The target was a Wzt C-terminal domain-containing protein from Streptosporangiales.

Target sequence: MIGELFRENIHLSYHQIQIRPQDELGPACPRAFGNGLVALDDEEPDGATILTGIAMGQVEMTVRLAEEAPPLDLDSWEEIVDISIESTFGSLIVCGLDGDLPRNLPNLAWKGPGFYRLRVHAIGRDTDVDGTAFTPTERYAIVSWPAPCPAPDRVHKLTDVFGAEVRDRAPQAGTTWPTRKNPSGS

Starting nanobody, numbered sequentially along the chain: DVQLVESGGGLVQAGGSLRLSCAASGFTIGKANMYWGRQAPGKGREWVSDIHSNGDYIYYASSVKGRFTISRDNAKNTLYLQMNNLKPEDTALYYCVKMDGGIFEPLEVVWGQGTQVTVSS

Here is the predicted structure of the unmutated complex.
Amino acid sequence: MIGELFRENIHLSYHQIQIRPQDELGPACPRAFGNGLVALDDEEPDGATILTGIAMGQVEMTVRLAEEAPPLDLDSWEEIVDISIESTFGSLIVCGLDGDLPRNLPNLAWKGPGFYRLRVHAIGRDTDVDGTAFTPTERYAIVSWPAPCPAPDRVHKLTDVFGAEVRDRAPQAGTTWPTRKNPSGS
Amino acid sequence: DVQLVESGGGLVQAGGSLRLSCAASGFTIGKANMYWGRQAPGKGREWVSDIHSNGDYIYYASSVKGRFTISRDNAKNTLYLQMNNLKPEDTALYYCVKMDGGIFEPLEVVWGQGTQVTVSS
Repeated sequence: MIGELFRENIHLSYHQIQIRPQDELGPACPRAFGNGLVALDDEEPDGATILTGIAMGQVEMTVRLAEEAPPLDLDSWEEIVDISIESTFGSLIVCGLDGDLPRNLPNLAWKGPGFYRLRVHAIGRDTDVDGTAFTPTERYAIVSWPAPCPAPDRVHKLTDVFGAEVRDRAPQAGTTWPTRKNPSGS
Repeated sequence: DVQLVESGGGLVQAGGSLRLSCAASGFTIGKANMYWGRQAPGKGREWVSDIHSNGDYIYYASSVKGRFTISRDNAKNTLYLQMNNLKPEDTALYYCVKMDGGIFEPLEVVWGQGTQVTVSS
């Protein structure tokens, strides 16, 4: 059940932490962020996006790999959401938009191709909304465990103001971004 | 009518230096988040460096940190990438990139045509 804890400060821009196959990194077109924290990407079955309070800069990311659903840690986090994601290629890498591939964060699809449950945690998103973080002001954690029966998103905790605003606006305005096409100058 | 035109690529020996330029038109470069990306033969694209619109935040990929320097000249509306101590692994087509958008707005990404950098051993 309990896996090693991996931690790395990661760079991001455009409010995006991405979870994707290693060879699919780039701008995302996420679905609406109905839970205010994390959504599967619209055009990528193996993709999800976590929405950060800062627009650009560094966040602290923690990852744990588990055999099964871990106990909830309600006291340490402001937002906690579970989602299901399919890993078609056995590769789900956590990276900020336009950031490096991580050096110390493992593949979330650690048992290979199949379905996974991700528990996404966030704290500090209200610190400097739309700001730039030269050092982390926001912290995130992802616990990944194999889960062959996908399930709807499950919200365990919703307490930050940033997430409330996202939830309030998402059904009306949408948070879907267009997928970038044909990078050769068009 | 946003346009990004890269120049300054070429063939260089390992350990050498090049300075890439990206002439921007149709917007004010000092008001935009600007990026350099690259794509090596047979590989996906990767980000190299970015500079925040106010110039206070700069990021470098770990593979180039300490060797490359991003900068801009707002009077010339031009973005630069100074590349020092070049390695064969730096061989790639280098792109200047502009990204715009917000939490509730579509991400708009404009790429230049690219300038080839080839580093020989």

All structures and binding outcomes here were computational estimates, and none was measured.

The first variant, F104E in the binder's CDR3, scored far below the starting design. F104 had rested against the target's helical residues V166 and R169, and with glutamate no reliable complex was predicted. Even beside an arginine, a carboxylate was apparently no substitute for the ring's nonpolar surface.

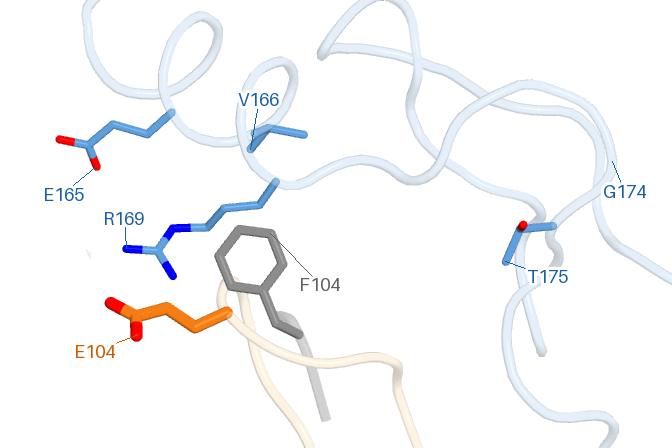
F104E, with the old side chain gray, the new one orange and target residues, including E165, V166 and R169, blue. These views use one predicted model apiece and draw its polar contacts as dashes; the text counts only contacts that most of the models share.

G101E, also in CDR3, was expected to be a much weaker binder than the start. The glycine had only grazed target Y14, yet the variant could not be placed with confidence. Perhaps the loop needed glycine's flexibility or had no room for a charged side chain.

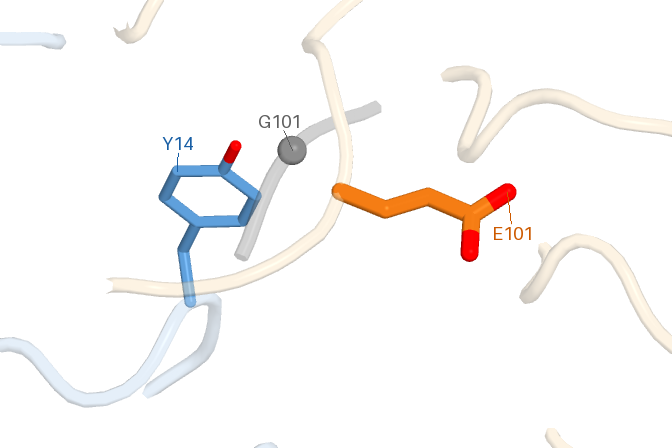
G101E beside target Y14.

The CDR1 swap Y35K scored below the start. Tyrosine had hydrogen-bonded to target S13 and lain against target D98; lysine kept a bond to S13 and formed a salt bridge with D98. That pairing seemingly did not repay the loss of the ring or the cost of desolvating a charge.

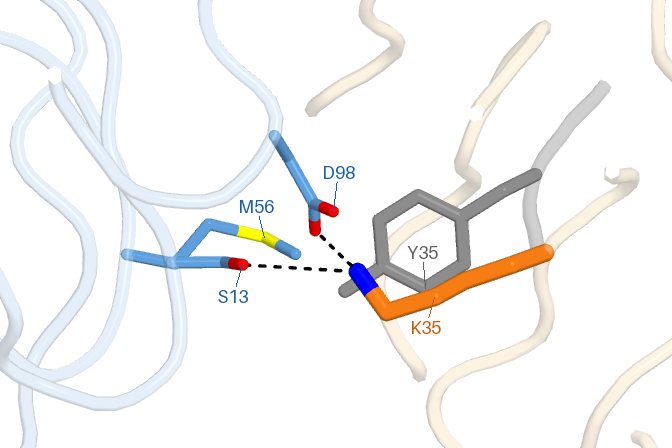
Y35K with target S13, M56 and D98.

D100N in the binder's CDR3 scored above the start and became the working design. Both side chains only brushed target Y14, so the contacts did not explain the gain. Removing a negative charge may have suited the loop or the acidic target.

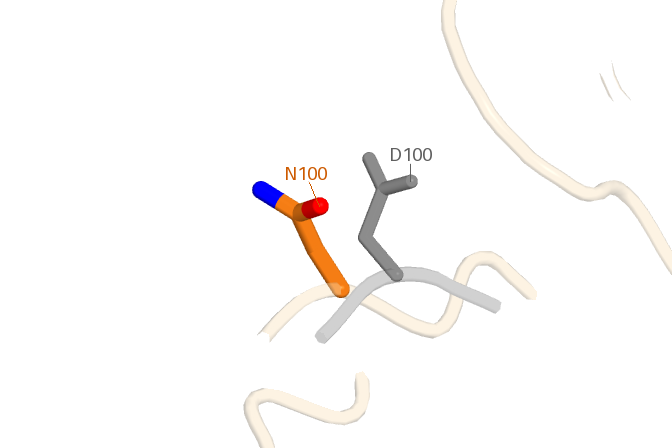
The binder's D100N swap, with no target residue near enough to draw.

Together, D50E and Y59E in CDR2 scored far below the working design. D50 had hydrogen-bonded to target H11 while sitting near the like-charged target D98. Y59 had leaned on target H11 and G99 and hydrogen-bonded to target D100. No dependable complex emerged, plausibly because more negative charge now faced an acidic loop, though neither swap could be blamed alone.

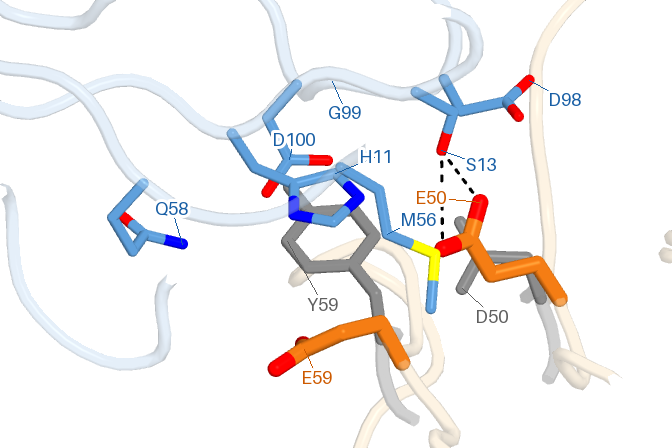
D50E and Y59E near target H11, D98, G99 and D100.

With Y57W in CDR2, the nanobody was expected to be a much weaker binder. Tryptophan still covered target H11, M56, G57 and F134 and reached T132, but tyrosine's hydrogen bonds to target H11 and Q58 were gone. Binder D50 also lost its bond to H11, suggesting that the larger ring disturbed the surrounding polar network.

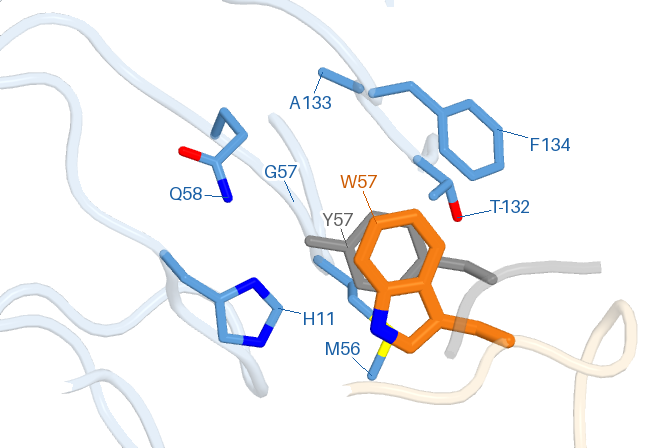
Y57W among target H11, M56, Q58, T132 and F134.

A variant combining Y57V with the CDR3 swap L107M scored far below the working design. Valine removed the ring and hydroxyl of Y57, while methionine replaced a leucine seated against target Y14 and P27. The predicted arrangement was too uncertain to show new contacts, and the two effects could not be separated.

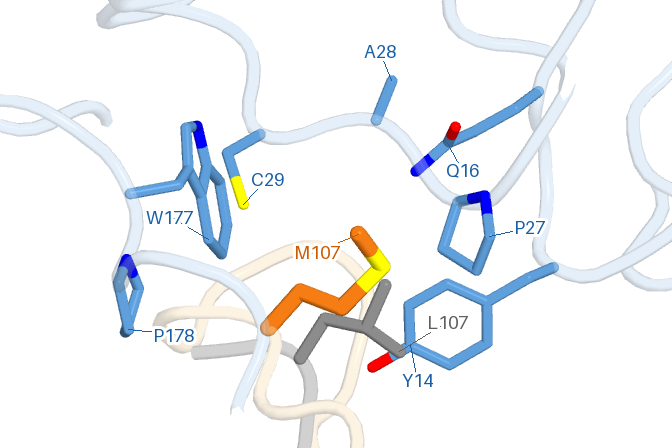
L107M near target Y14, Q16 and P27.

I103A in CDR3 scored about level with the working design and was not kept. Alanine retained isoleucine's contacts with target H15 and F162 and added a backbone hydrogen bond to target D130, while binder F104 also reached F162. These additions may have offset the lost bulk.

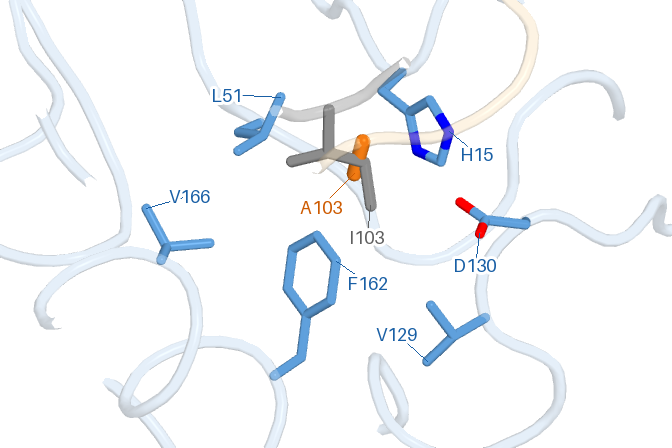
I103A with target H15, L51, D130 and F162.

Y35F left predicted binding essentially unchanged, so tyrosine stayed. Phenylalanine gave up the hydrogen bond to target S13 but still lay against S13 and D98. Taken with the lysine result, this suggested that the ring mattered more than the hydroxyl.

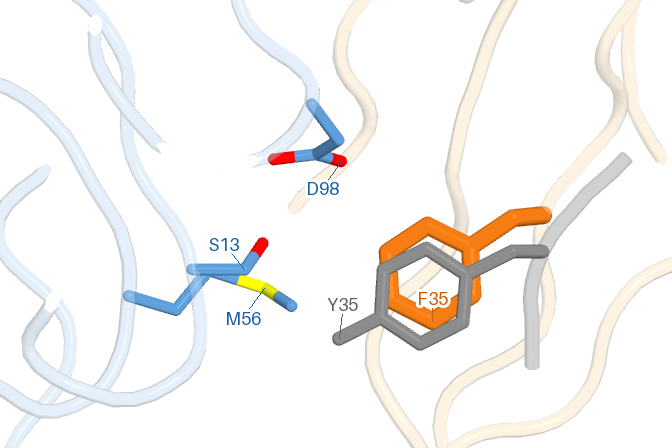
Y35F beside target S13, M56 and D98.

Pairing Y57F with Y59S gave what was expected to be a far weaker binder. Phenylalanine lacked the hydroxyl for bonding to target H11 and Q58, and serine lacked the ring that had covered target H11 and G99. No trustworthy complex was modelled, and either loss, or both, could have been responsible.

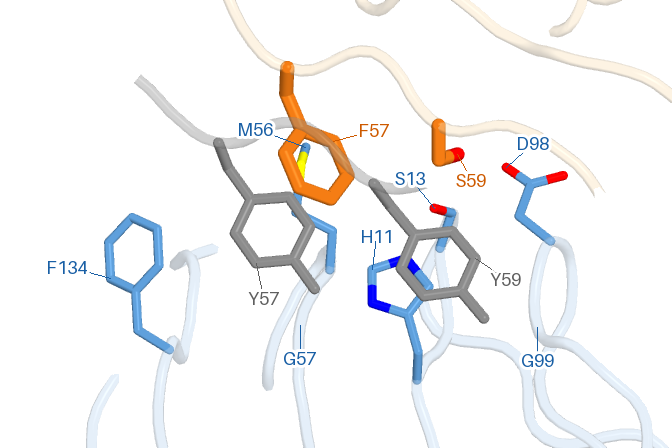
Y57F and Y59S near target H11, M56, G99 and F134.

V109Q, toward the end of CDR3, scored far below the working design. Valine and glutamine both touched target P27, so the contacts offered no explanation. A compact, branched hydrophobic residue may have supported the base of the loop better.

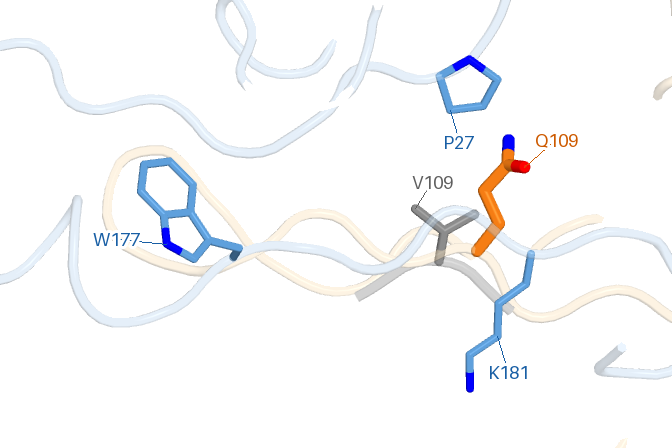
V109Q with target P27, W177 and K181.

The variant carrying Y57I and I103L was expected to be a much weaker binder. Of tyrosine's target partners, I57 kept only M56, whereas L103 retained target H15 and F162 and added L51. The nanobody shifted, and its Y35 lost contact with target S13 and D98. Position 57 looked the likelier cause, although this variant did not isolate it.

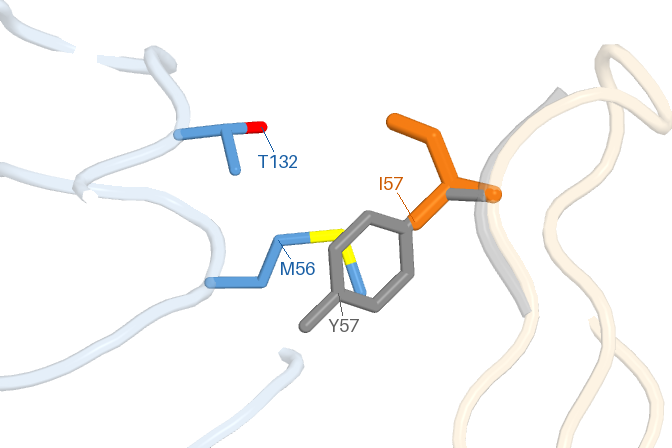
Y57I near target M56 and T132, with the old binder superimposed on the new pose.

N33D in CDR1, together with E108V in CDR3, scored far above the working design, and both swaps were carried forward. Residue 33 moved from target M56 to Y14, and V108 settled against target P27, whereas glutamate had made no lasting contact. The whole nanobody repositioned: its Y35 left target S13 and D98 for P27, its W47 traded P27 for target G99, and its D50 gained a hydrogen bond to Y14. A nonpolar valine plausibly suited the proline ring better than a carboxylate did, but the gain could be credited only to the pair.

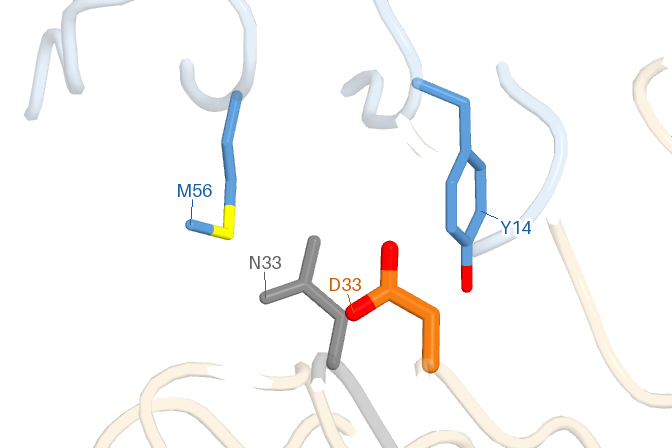
N33D with target Y14 and M56.

On that background, I103W was expected to be a stronger binder and became the working design. Tryptophan kept isoleucine's contacts with target H15, L51 and F162 and extended along the target helix to E165, V166 and R169. Binder F104 lost its contact with V166, but the broad indole apparently more than compensated.

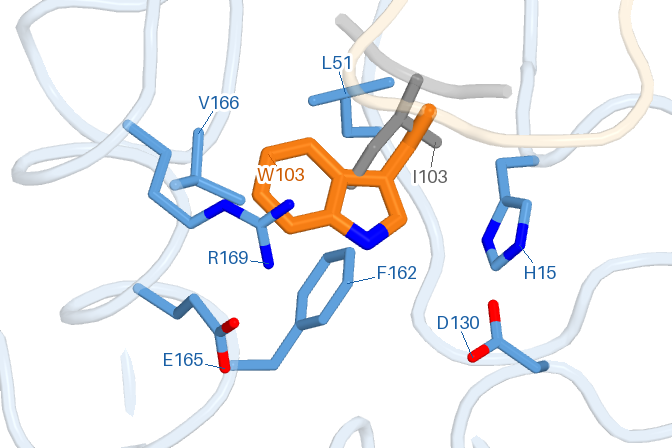
I103W among target H15, L51, F162, E165, V166 and R169.

The CDR3 swaps N100F and P106A together scored below the working design. Phenylalanine, like asparagine, only skimmed target Y14, while alanine reached target P178 where proline had lacked a steady partner. Nearby, binder L107 left target Y14 and P27 for P30. A reshaped loop may have caused the drop, though either swap could have driven it.

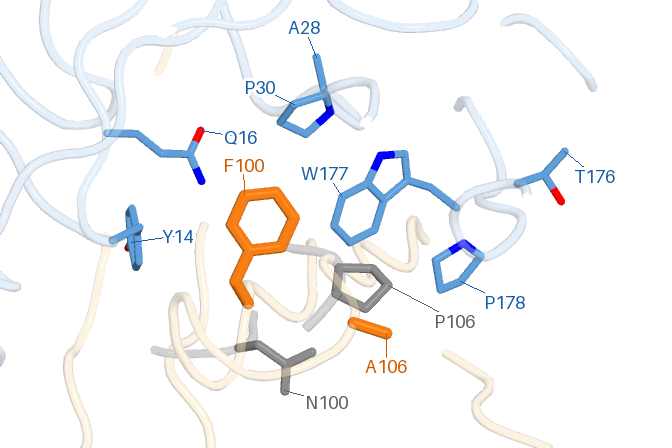
P106A and N100F near target Y14, P30, W177 and P178.

The best design overall carried N33D, D100N, I103W and E108V. It scored far above the start, and its interface was predicted with confidence.

Best sequence: DVQLVESGGGLVQAGGSLRLSCAASGFTIGKADMYWGRQAPGKGREWVSDIHSNGDYIYYASSVKGRFTISRDNAKNTLYLQMNNLKPEDTALYYCVKMNGGWFEPLVVVWGQGTQVTVSS

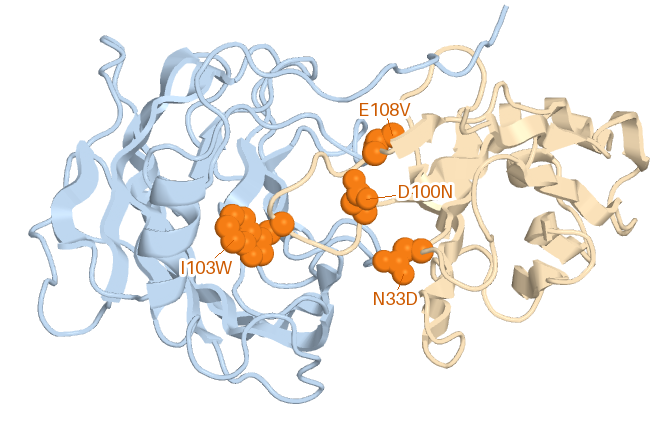
The whole final complex, with the target pale blue, the binder pale orange and the side chains that differ from the start as orange spheres.

The predictions favored a binder that covered two patches of this target with a largely hydrophobic CDR3. At the target helix spanning F162 to R169, they preferred large aromatics, with tryptophan at binder position 103 and phenylalanine at 104. Around target Y14 and P27, they favored nonpolar surface, supplied by binder M99, L107, V108, W111 and a ring at 35. V108 was favored in combination with D33, and neutral asparagine was preferred to aspartate at binder position 100.

In CDR2, the predictions favored keeping Y57 and Y59 over target H11, M56 and F134. Every variant that altered either scored far lower, although most carried a second swap and all preceded the repositioning that came with N33D and E108V. In the best model these tyrosines contributed packing, while binder D50, H52 and S62 supplied the hydrogen bonds. The binder swaps to avoid were glutamate at 101 or 104, lysine at 35, glutamine at 109, glutamates together at 50 and 59 facing the target's acidic loop, and N100F combined with P106A.